# Antibody Fv design against a ribonuclease P protein

A leucine near the C-terminus of the target, the ribonuclease P protein component from a Flavobacteriaceae bacterium, sat at the centre of the site, where both antibody chains met it. Lysines shared its helix, with another helix and a strand on either side. The structures and binding outcomes described here all came from computation, and none was measured.

Target sequence: MLTEKTTFMKPLKKNSKRVFILKKNSSFNKLFSTGKSFHSGDIVLKSFVNDNELNMIRFGFAVVKNPHFNAVKKNRIKRLLKEAVIKKIDFINESFSSGDYIIAFRGSPATDSEYIFKNVFSVLKKVVLSK

Starting Fv: VH: EVQLQESGPSLVKPSQTLSLTCSVTGDSITGRVSSWIRKFPGNKLEYMGYIFGARYTYYHPSLKSRISITRDTSKNQHYLQLSSVTTEDTATYYCANSSLEYWGEGTLVTVSA VL: DIVLTQSPATLSVTPGDSVSLSCRASQSLRKYLHWYQQKSHESPRLLIKYATESMSGIPSRFSGSGSGTDFTLSINSVETEDFGMYFCQQSDSEPFTFGGGTKLEIK

Here is the predicted structure of the unmutated complex.
């Protein structure tokens, strides 16, 4: 099992120097099962803070397995989750501890973007307020 | 150990602006959320708002038009300003960290003519 | 706004008694409910965060339970130093709100 923070060097947003994409791998699945949990509506955020790592933040995005999803619907939800985090990237860059974070969606594939953005913003605030 | 201490006037006249300072020792306020809470006579607590960074604030909706929370990281201080005060703003004011684990000692502010 | 209703308003007990303090929320908080103690002339002290997580240095006789809308702070074998006010507070939804408090007093 290899967990290498530097192997995931794709910025979440163009020119970001601290916030990166967390690629789905075995570390991703372990983090999802063992990370600290934060909830808002149908959104769950899992976090693994690593105070001894380089100053890097990595975000991964998931949809909880559900028979009502197909690939198109799943990709739509993942895109909306990513867009929500990008909208708050300055907040995250300034406020989040270095480590790995996964945002997962447990709701209907028909969920609109306003609901997703609202609840992603809420869960991001819960992470910061828990510090 | 982290310590917070409020300072400012104990008496303010109606229509004036209440200004309080929270001085923090034992930890840097950079990268932390700082909160203001007040306790009214009769033991009612109200979460007034918070600041993170230079520009990320949250204010209680009932206070939104009158409240300002700011900070100075070089002094390791947060500031509360509440404008147009009335006697209903008489309370003990506390500063606290984001998890509300560390609280200042509190300062009683009386609004009276 | 989320209303937190604490009961009873006052609880009179003898040292050594075991007690439970109730906090009921007007909507689900999941785990985002916290308990504070405030003694006379002191600042609030965080006892329990996220419904069940005891803070470091808090005596083991204090414990929290519940989720959703019904939460309980339990004190097993009350000691004389435990008398004072107890508040619950929610951090699920802004505006964050406090309960009205329960006064724990000597019988």
């Amino acid at each position: 099992m290899l967990t290498e923070k530097t192997t995931f060097m794709k910025p979440l947003k163009k020119n970001s120097k601290r916030v990166f994409i967390l690629k789905k791998n075995s570390s991703f699945n372990k983090l999802f099962s063992t990370g600290k949990s934060f909830h808002s509506g149908d959104i769950v955020l899992k976090s693994f803070v690593n105070d001894n790592e380089l100053n890097m933040i990595r975000f991964g995005f998931a949809v909880v397995k559900n028979p009502h999803f197909n690939a198109v619907k799943k990709n739509r939800i993942k895109r909306l989750l990513k867009e929500a985090v990008i909208k708050k990237i300055d907040f995250i860059n300034e406020s989040f501890s270095s480590g790995d974070y996964i945002i997962a969606f447990r709701g209907s594939p028909a969920t609109d973007s306003e609901y997703i953005f609202k609840n992603v913003f809420s869960v991001l605030k819960k992470v910061v307020l828990s510090k | 150990e982290v310590q917070l201490q409020e300072s400012g006037p104990s008496l303010v006249k109606p229509s004036q602006t209440l200004s309080l300072t929270c001085s923090v020792t034992g930890d840097s306020i950079t990268g932390r959320v700082s909160s203001w809470i007040r306790k009214f006579p009769g033991n009612k607590l109200e979460y007034m708002g918070y600041i993170f960074g230079a520009r990320y604030t949250y204010y209680h909706p009932s206070l939104k038009s009158r409240i300002s929370i700011t900070r100075d990281t070089s002094k390791n201080q947060h500031y509360l300003q509440l404008s147009s005060v009335t006697t209903e703003d008489t309370a003990t004011y506390y500063c606290a960290n984001s998890s509300l684990e560390y609280w200042g000692e509190g300062t009683l502010v009386t609004v009276s003519a | 706004d989320i209303v937190l209703t604490q009961s009873p308003a006052t609880l009179s007990v003898t040292p050594g008694d075991s007690v439970s303090l109730s906090c009921r929320a007007s909507q689900s908080l999941r785990k985002y409910l916290h308990w504070y103690q405030q003694k006379s002339h002191e600042s609030p002290r965080l006892l329990i965060k996220y419904a069940t997580e005891s803070m470091s240095g808090i005596p083991s006789r204090f414990s929290g339970s519940g989720s959703g809308t019904d939460f309980t702070l339990s004190i097993n074998s009350v000691e004389t130093e435990d008398f004072g006010m107890y508040f619950c507070q929610q951090s699920d939804s802004e505006p964050f709100t406090f309960g009205g408090g329960t006064k724990l007093e000597i019988k």

Numbering runs sequentially along each chain. Each variant was compared with the baseline, the best design up to that point.

## 1. Heavy-chain V33I

Heavy-chain Val33, in CDR-H1, rested on that central leucine, target Leu129. Predicted affinity for the V33I variant stayed about the same, and valine was kept. Isoleucine also reached target Val128, but heavy-chain Tyr50 lost its packing on Leu129, and hydrogen bonds to target Lys131 disappeared, possibly cancelling the gain.

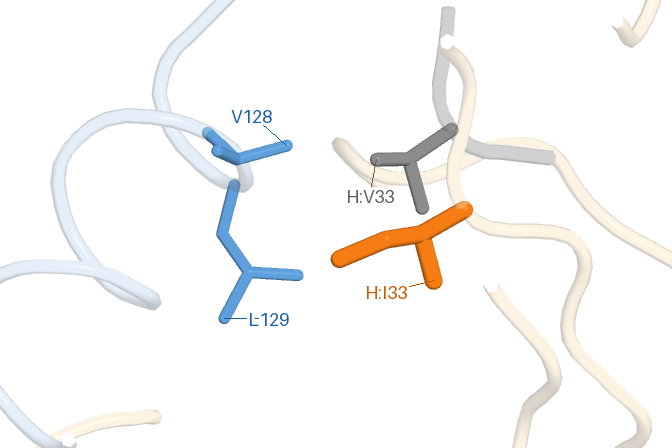
Heavy-chain V33I, with the old side chain in gray, the new one in orange, and target Val128 and Leu129 in blue. Each close-up shows one of several predicted models, with close polar atoms joined by dashes; the discussion ignores those that don't recur across predictions.

## 2. Light-chain R30Y

Light-chain Arg30, in CDR-L1, lay against target His39 and hydrogen-bonded to the backbone of target Gly41. With R30Y in place, the binder outperformed the baseline in the predictions, and the mutation was carried forward. Tyrosine gave up the Gly41 bond but both packed against His39 and hydrogen-bonded to it. An aromatic ring with a polar tip probably suited the imidazole better.

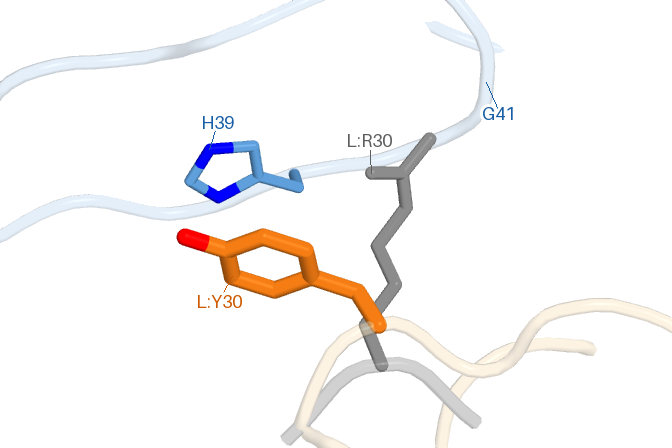
Light-chain R30Y beside target His39 and Gly41.

## 3. Light-chain D92Y

Light-chain Asp92, in CDR-L3, held target Lys126 through a salt bridge and a backbone hydrogen bond. D92Y made predicted binding neither stronger nor weaker, so aspartate stayed. Tyrosine kept the backbone bond, packed against target Ser40 and bonded to the target's Gly41 backbone. These gains may have offset losing the salt bridge and light-chain Tyr30's hydrogen bond to target His39.

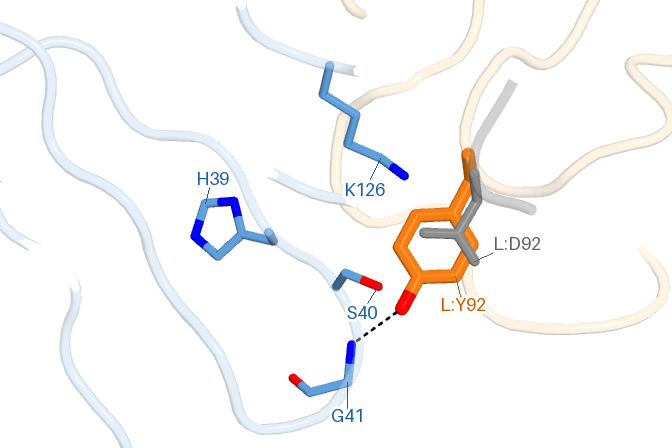
Light-chain D92Y among target His39, Ser40, Gly41 and Lys126.

## 4. Light-chain Y32M

Light-chain Tyr32, in CDR-L1, hydrogen-bonded to the backbone of target His39 and packed against that residue and target Lys126. When Y32M was applied, modelled binding fell sharply, and the mutation was dropped. Methionine kept only the Lys126 contact, while light-chain Tyr30 and Lys31 lost their hydrogen bonds to the target strand. The tyrosine probably anchored the whole loop there.

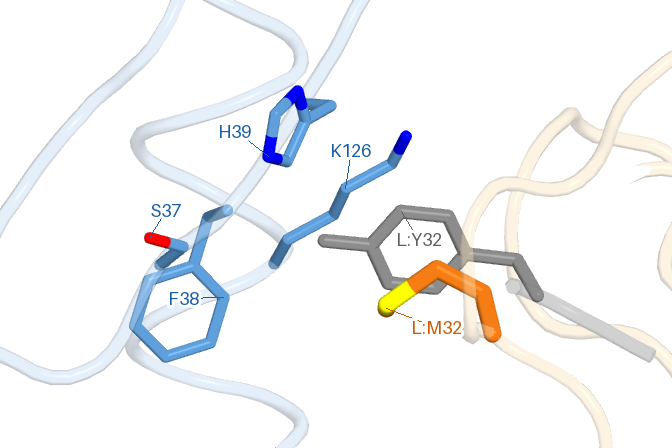
Light-chain Y32M with target Ser37, Phe38, His39 and Lys126.

## 5. Heavy-chain R55K

Heavy-chain Arg55, in CDR-H2, formed a salt bridge with target Glu94. The computed verdict on R55K was neutral for binding, leaving the baseline unchanged. Lysine preserved the charge but made no lasting target contact, which suggested that the salt bridge contributed little.

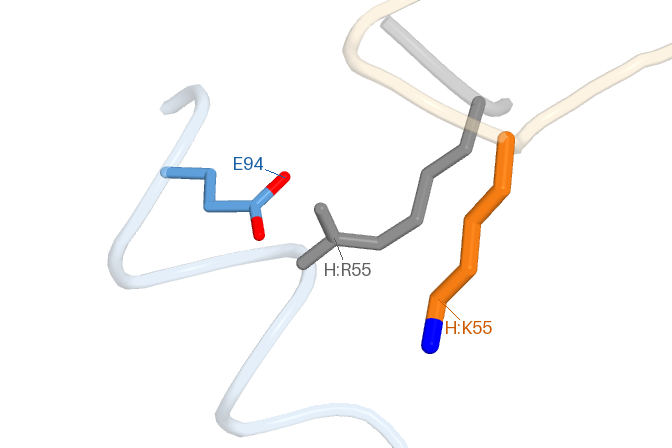
Heavy-chain R55K near target Glu94.

## 6. Light-chain D92L

This mutation put leucine in place of light-chain Asp92, the charged partner of target Lys126. With D92L, the binder ended up with far weaker predicted binding, and aspartate was retained. No reliable pose emerged. Leucine may have sacrificed the salt bridge without offering the compensating polar contact that tyrosine made.

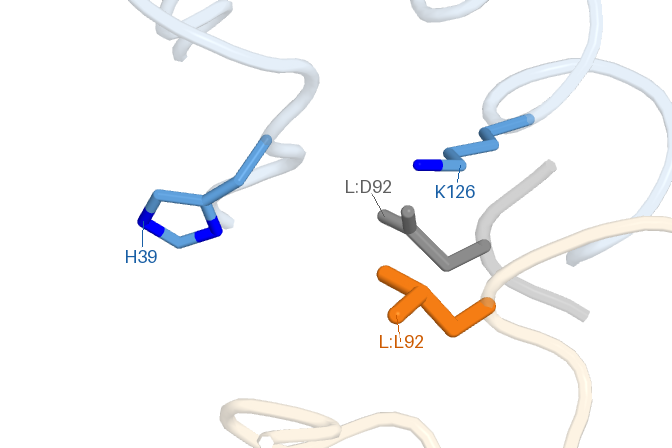
Light-chain D92L with target His39 and Lys126.

## 7. Light-chain Y30G

Light-chain Tyr30 engaged target His39 through packing and a hydrogen bond. Predicted affinity for the Y30G variant went down, so tyrosine remained. Glycine only grazed His39, and a backbone hydrogen bond gained between heavy-chain Ser99 and target Leu129 apparently could not make up for the missing side chain.

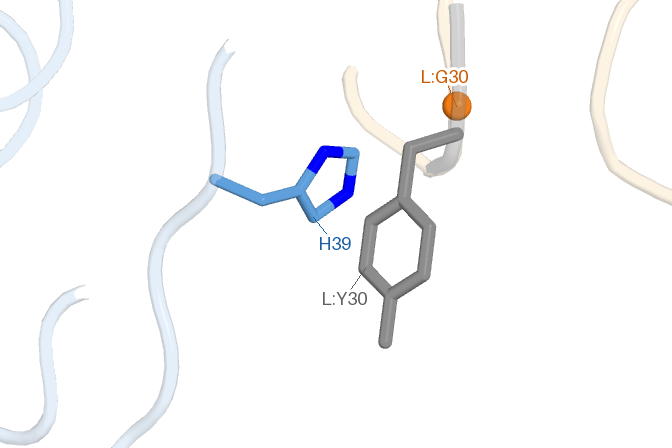
Light-chain Y30G beside target His39.

## 8. Heavy-chain S98V

Heavy-chain Ser98, in CDR-H3, hydrogen-bonded to the backbone of Lys131, the target's last residue. With S98V in place, the binder roughly matched the baseline in the predictions, and serine stayed. Valine had no persistent target contact, and light-chain Lys31 lost its bond to the backbone of target Ser37. Neither hydrogen bond appeared essential here.

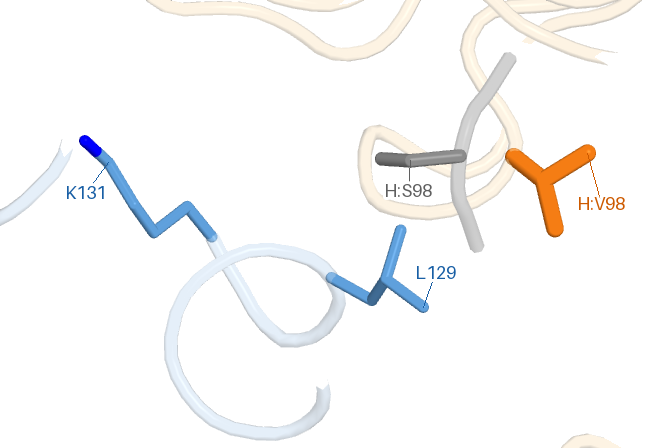
Heavy-chain S98V near target Leu129 and Lys131.

## 9. Light-chain Y32R

Arginine replaced light-chain Tyr32, which spanned target His39 and Lys126. The predicted effect of Y32R was much weaker binding, and it was discarded. The pose was too uncertain to assign contacts. A flexible, positive side chain was plausibly a poor substitute for a rigid ring beside a lysine.

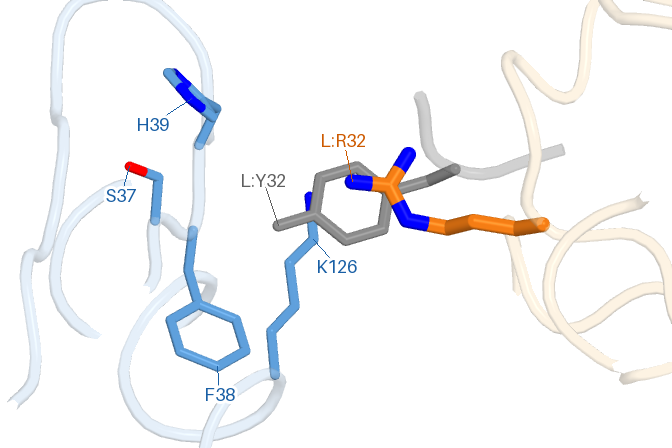
Light-chain Y32R with target Ser37, Phe38, His39 and Lys126.

## 10. Heavy-chain Y50N

Heavy-chain Tyr50, in CDR-H2, leaned on target Leu129. When Y50N was applied, modelled binding stayed flat, and the baseline stood. Asparagine hydrogen-bonded to target Lys125. Heavy-chain Thr30 and Gly31 picked up target Glu94, while heavy-chain Phe52 lost packing and Arg55 its salt bridge. The rearrangement looked like an even trade.

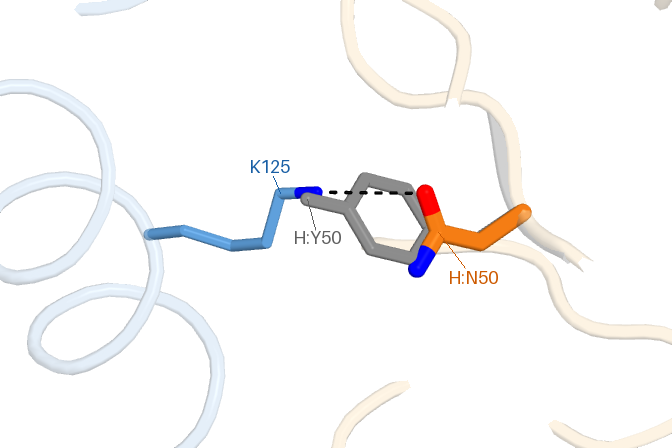
Heavy-chain Y50N near target Lys125, with the old binder laid onto the new pose.

## 11. Heavy-chain T30R

Heavy-chain Thr30, in CDR-H1, had no consistent target contact in the baseline. T30R was predicted to be neutral for binding and was not adopted. Arginine found no partner either, which probably explained the indifference.

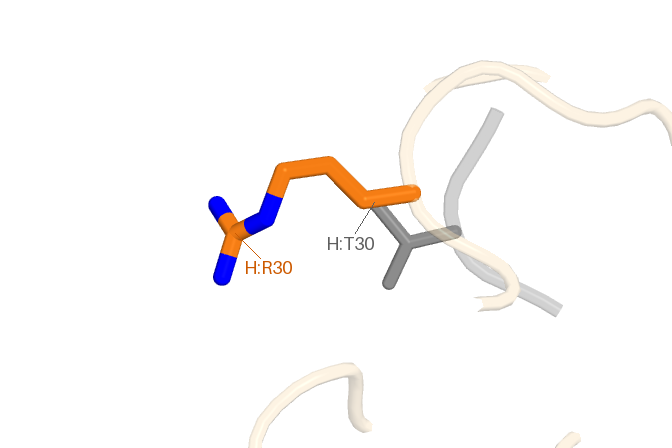
Heavy-chain T30R, with no target residue close enough to draw.

## 12. Heavy-chain F52M

Heavy-chain Phe52, in CDR-H2, sat against target Ser95 and Val128. With F52M, the binder ended up with better predicted binding and became the baseline. Methionine contacted target Phe91, Lys125, Val128 and Leu129, its flexible chain probably fitting between the helices better than a ring. Nearby, heavy-chain Tyr56 moved from target Glu94 to Phe121, and the heavy-chain Ala54 backbone bonded to Glu94. Heavy-chain Arg55 lost its salt bridge, and heavy-chain Tyr50 its packing on Leu129.

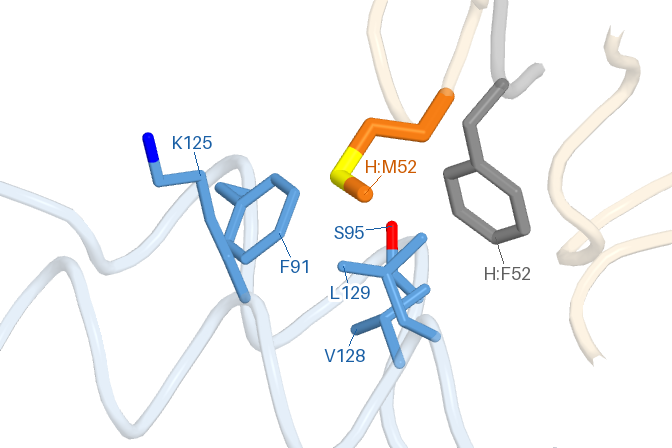
Heavy-chain F52M among target Phe91, Ser95, Lys125, Val128 and Leu129.

## 13. Light-chain Y32F

This mutation removed the hydroxyl of light-chain Tyr32, which bonded to the target's His39 backbone while the ring lay on target Lys126. Predicted affinity for the Y32F variant went down, and tyrosine was kept. Phenylalanine packed against target Phe38 and Lys126, but the His39 bond vanished, as did light-chain Lys31's bond to target Ser37. The loss was milder than with methionine or arginine on the earlier baseline, suggesting that ring and hydroxyl both contributed.

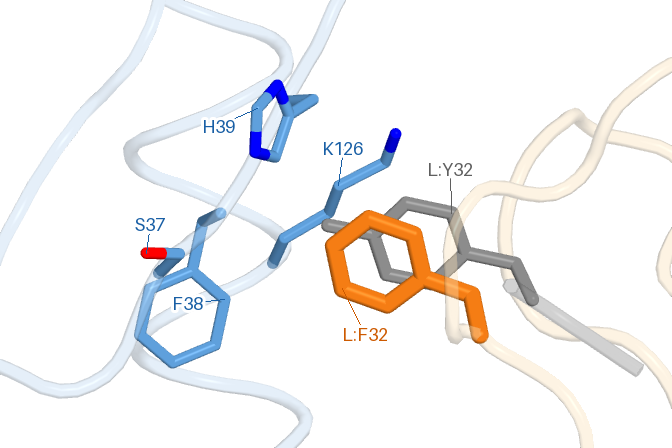
Light-chain Y32F with target Ser37, Phe38, His39 and Lys126.

## 14. Heavy-chain S98R

In this baseline, heavy-chain Ser98 rested against target Leu129. With S98R in place, the binder was predicted to outperform the baseline and replaced it. Arginine merely brushed target Lys131, which did not explain the gain. Neighbouring heavy-chain Ser99 acquired a hydrogen bond to the Leu129 backbone, so the benefit may have come through loop positioning.

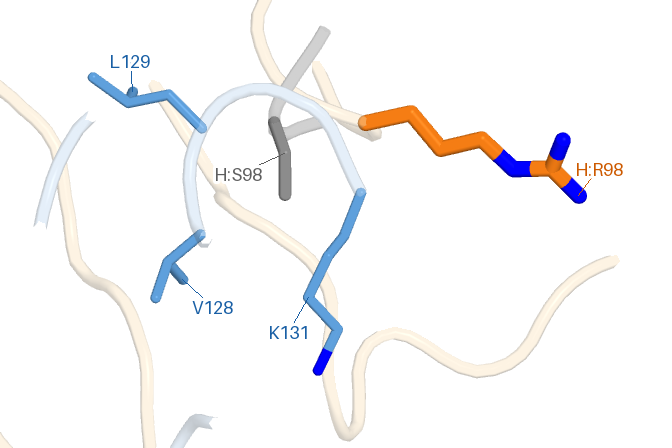
Heavy-chain S98R near target Val128, Leu129 and Lys131.

## 15. Heavy-chain R55G

Heavy-chain Arg55 no longer had a regular partner on the target. When R55G was applied, computed binding went down, so arginine stayed. Glycine had no partner either, and light-chain Lys31 lost its bond to target Ser37, a loss tolerated in S98V. The contacts thus explained little. Since lysine had been acceptable earlier, glycine may have made CDR-H2 too flexible.

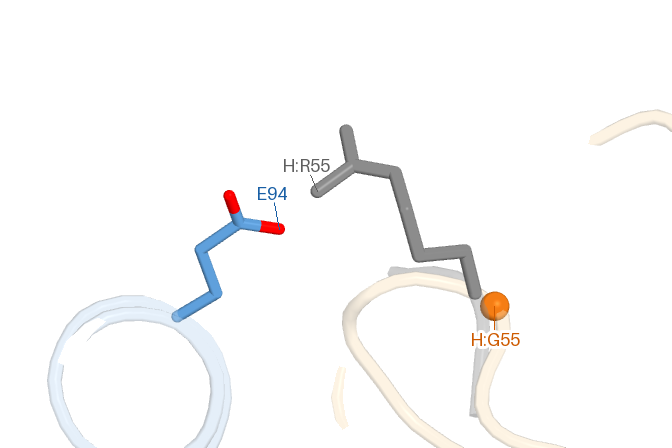
Heavy-chain R55G near target Glu94.

## 16. Heavy-chain Y50F

Heavy-chain Tyr50 now only skimmed target Lys125 and Leu129. The computed verdict on Y50F was destabilizing for binding, and it was set aside. Phenylalanine packed against Leu129, but heavy-chain Tyr56 left target Phe121, and light-chain Lys31 lost its bond to target Ser37. Given asparagine's neutral result, a polar group may have mattered here, although that variant had a different baseline.

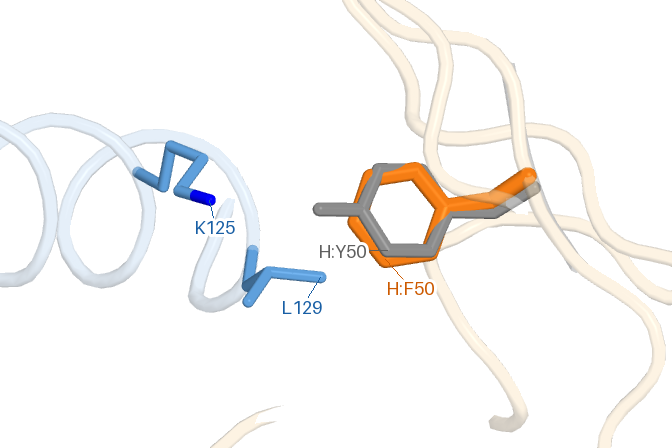
Heavy-chain Y50F beside target Lys125 and Leu129.

## 17. Heavy-chain R98T

Heavy-chain Arg98 made glancing contact with target Lys131. The expected effect of R98T was weaker binding, and arginine was retained. Threonine lightly touched target Leu129, and heavy-chain Ser99 lost its hydrogen bond to that residue's backbone. The bond had appeared with arginine and left with it, supporting an indirect role for this side chain.

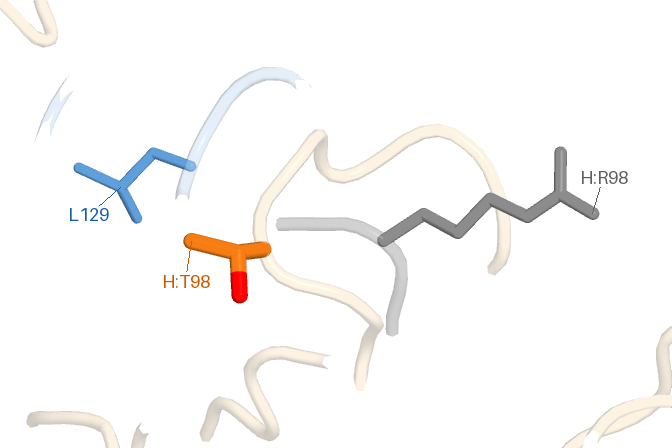
Heavy-chain R98T near target Leu129, with the old binder laid onto the new pose.

## The final design

The best design carried light-chain R30Y and heavy-chain F52M/S98R. It was predicted to bind far better than the starting Fv, and its interface was modelled with confidence.

Final Fv: VH: EVQLQESGPSLVKPSQTLSLTCSVTGDSITGRVSSWIRKFPGNKLEYMGYIMGARYTYYHPSLKSRISITRDTSKNQHYLQLSSVTTEDTATYYCANRSLEYWGEGTLVTVSA VL: DIVLTQSPATLSVTPGDSVSLSCRASQSLYKYLHWYQQKSHESPRLLIKYATESMSGIPSRFSGSGSGTDFTLSINSVETEDFGMYFCQQSDSEPFTFGGGTKLEIK

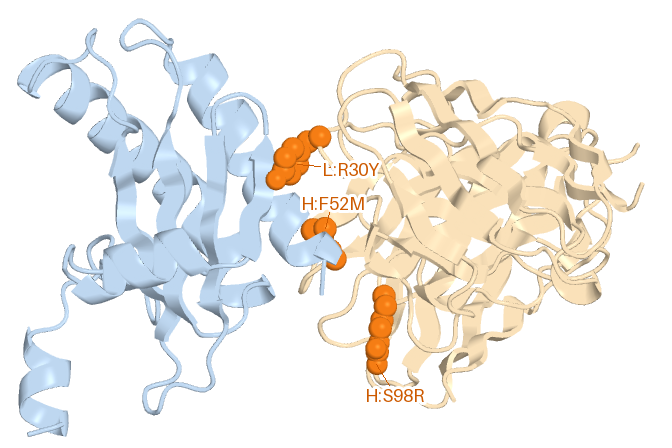
The whole final complex, with the target in pale blue, the binder in pale orange and the mutated side chains as orange spheres.

## What this target wants from a binder

Along the target strand, the predictions favored tyrosines at light-chain positions 30 and 32, each packing against target His39 and hydrogen-bonding to it. Position 32 tolerated none of the replacements tried, even phenylalanine.

On the target's hydrophobic patch of Phe91, Val128 and Leu129, they favored a flexible, nonpolar methionine at heavy-chain position 52, flanked by heavy-chain Val33 and Tyr56 and light-chain Phe96. Light-chain Asp92 and Glu94 supplied negative charges for target Lys126 and Lys125, respectively, although tyrosine served about as well at 92 and position 94 was never varied. Arginine was preferred at heavy-chain position 98, probably for its effect on the loop.

The predictions argued against leucine at light-chain position 92, glycine at light-chain position 30 or heavy-chain position 55, and phenylalanine at heavy-chain position 50. They also cautioned against treating a side chain as dispensable just because it hardly met the target.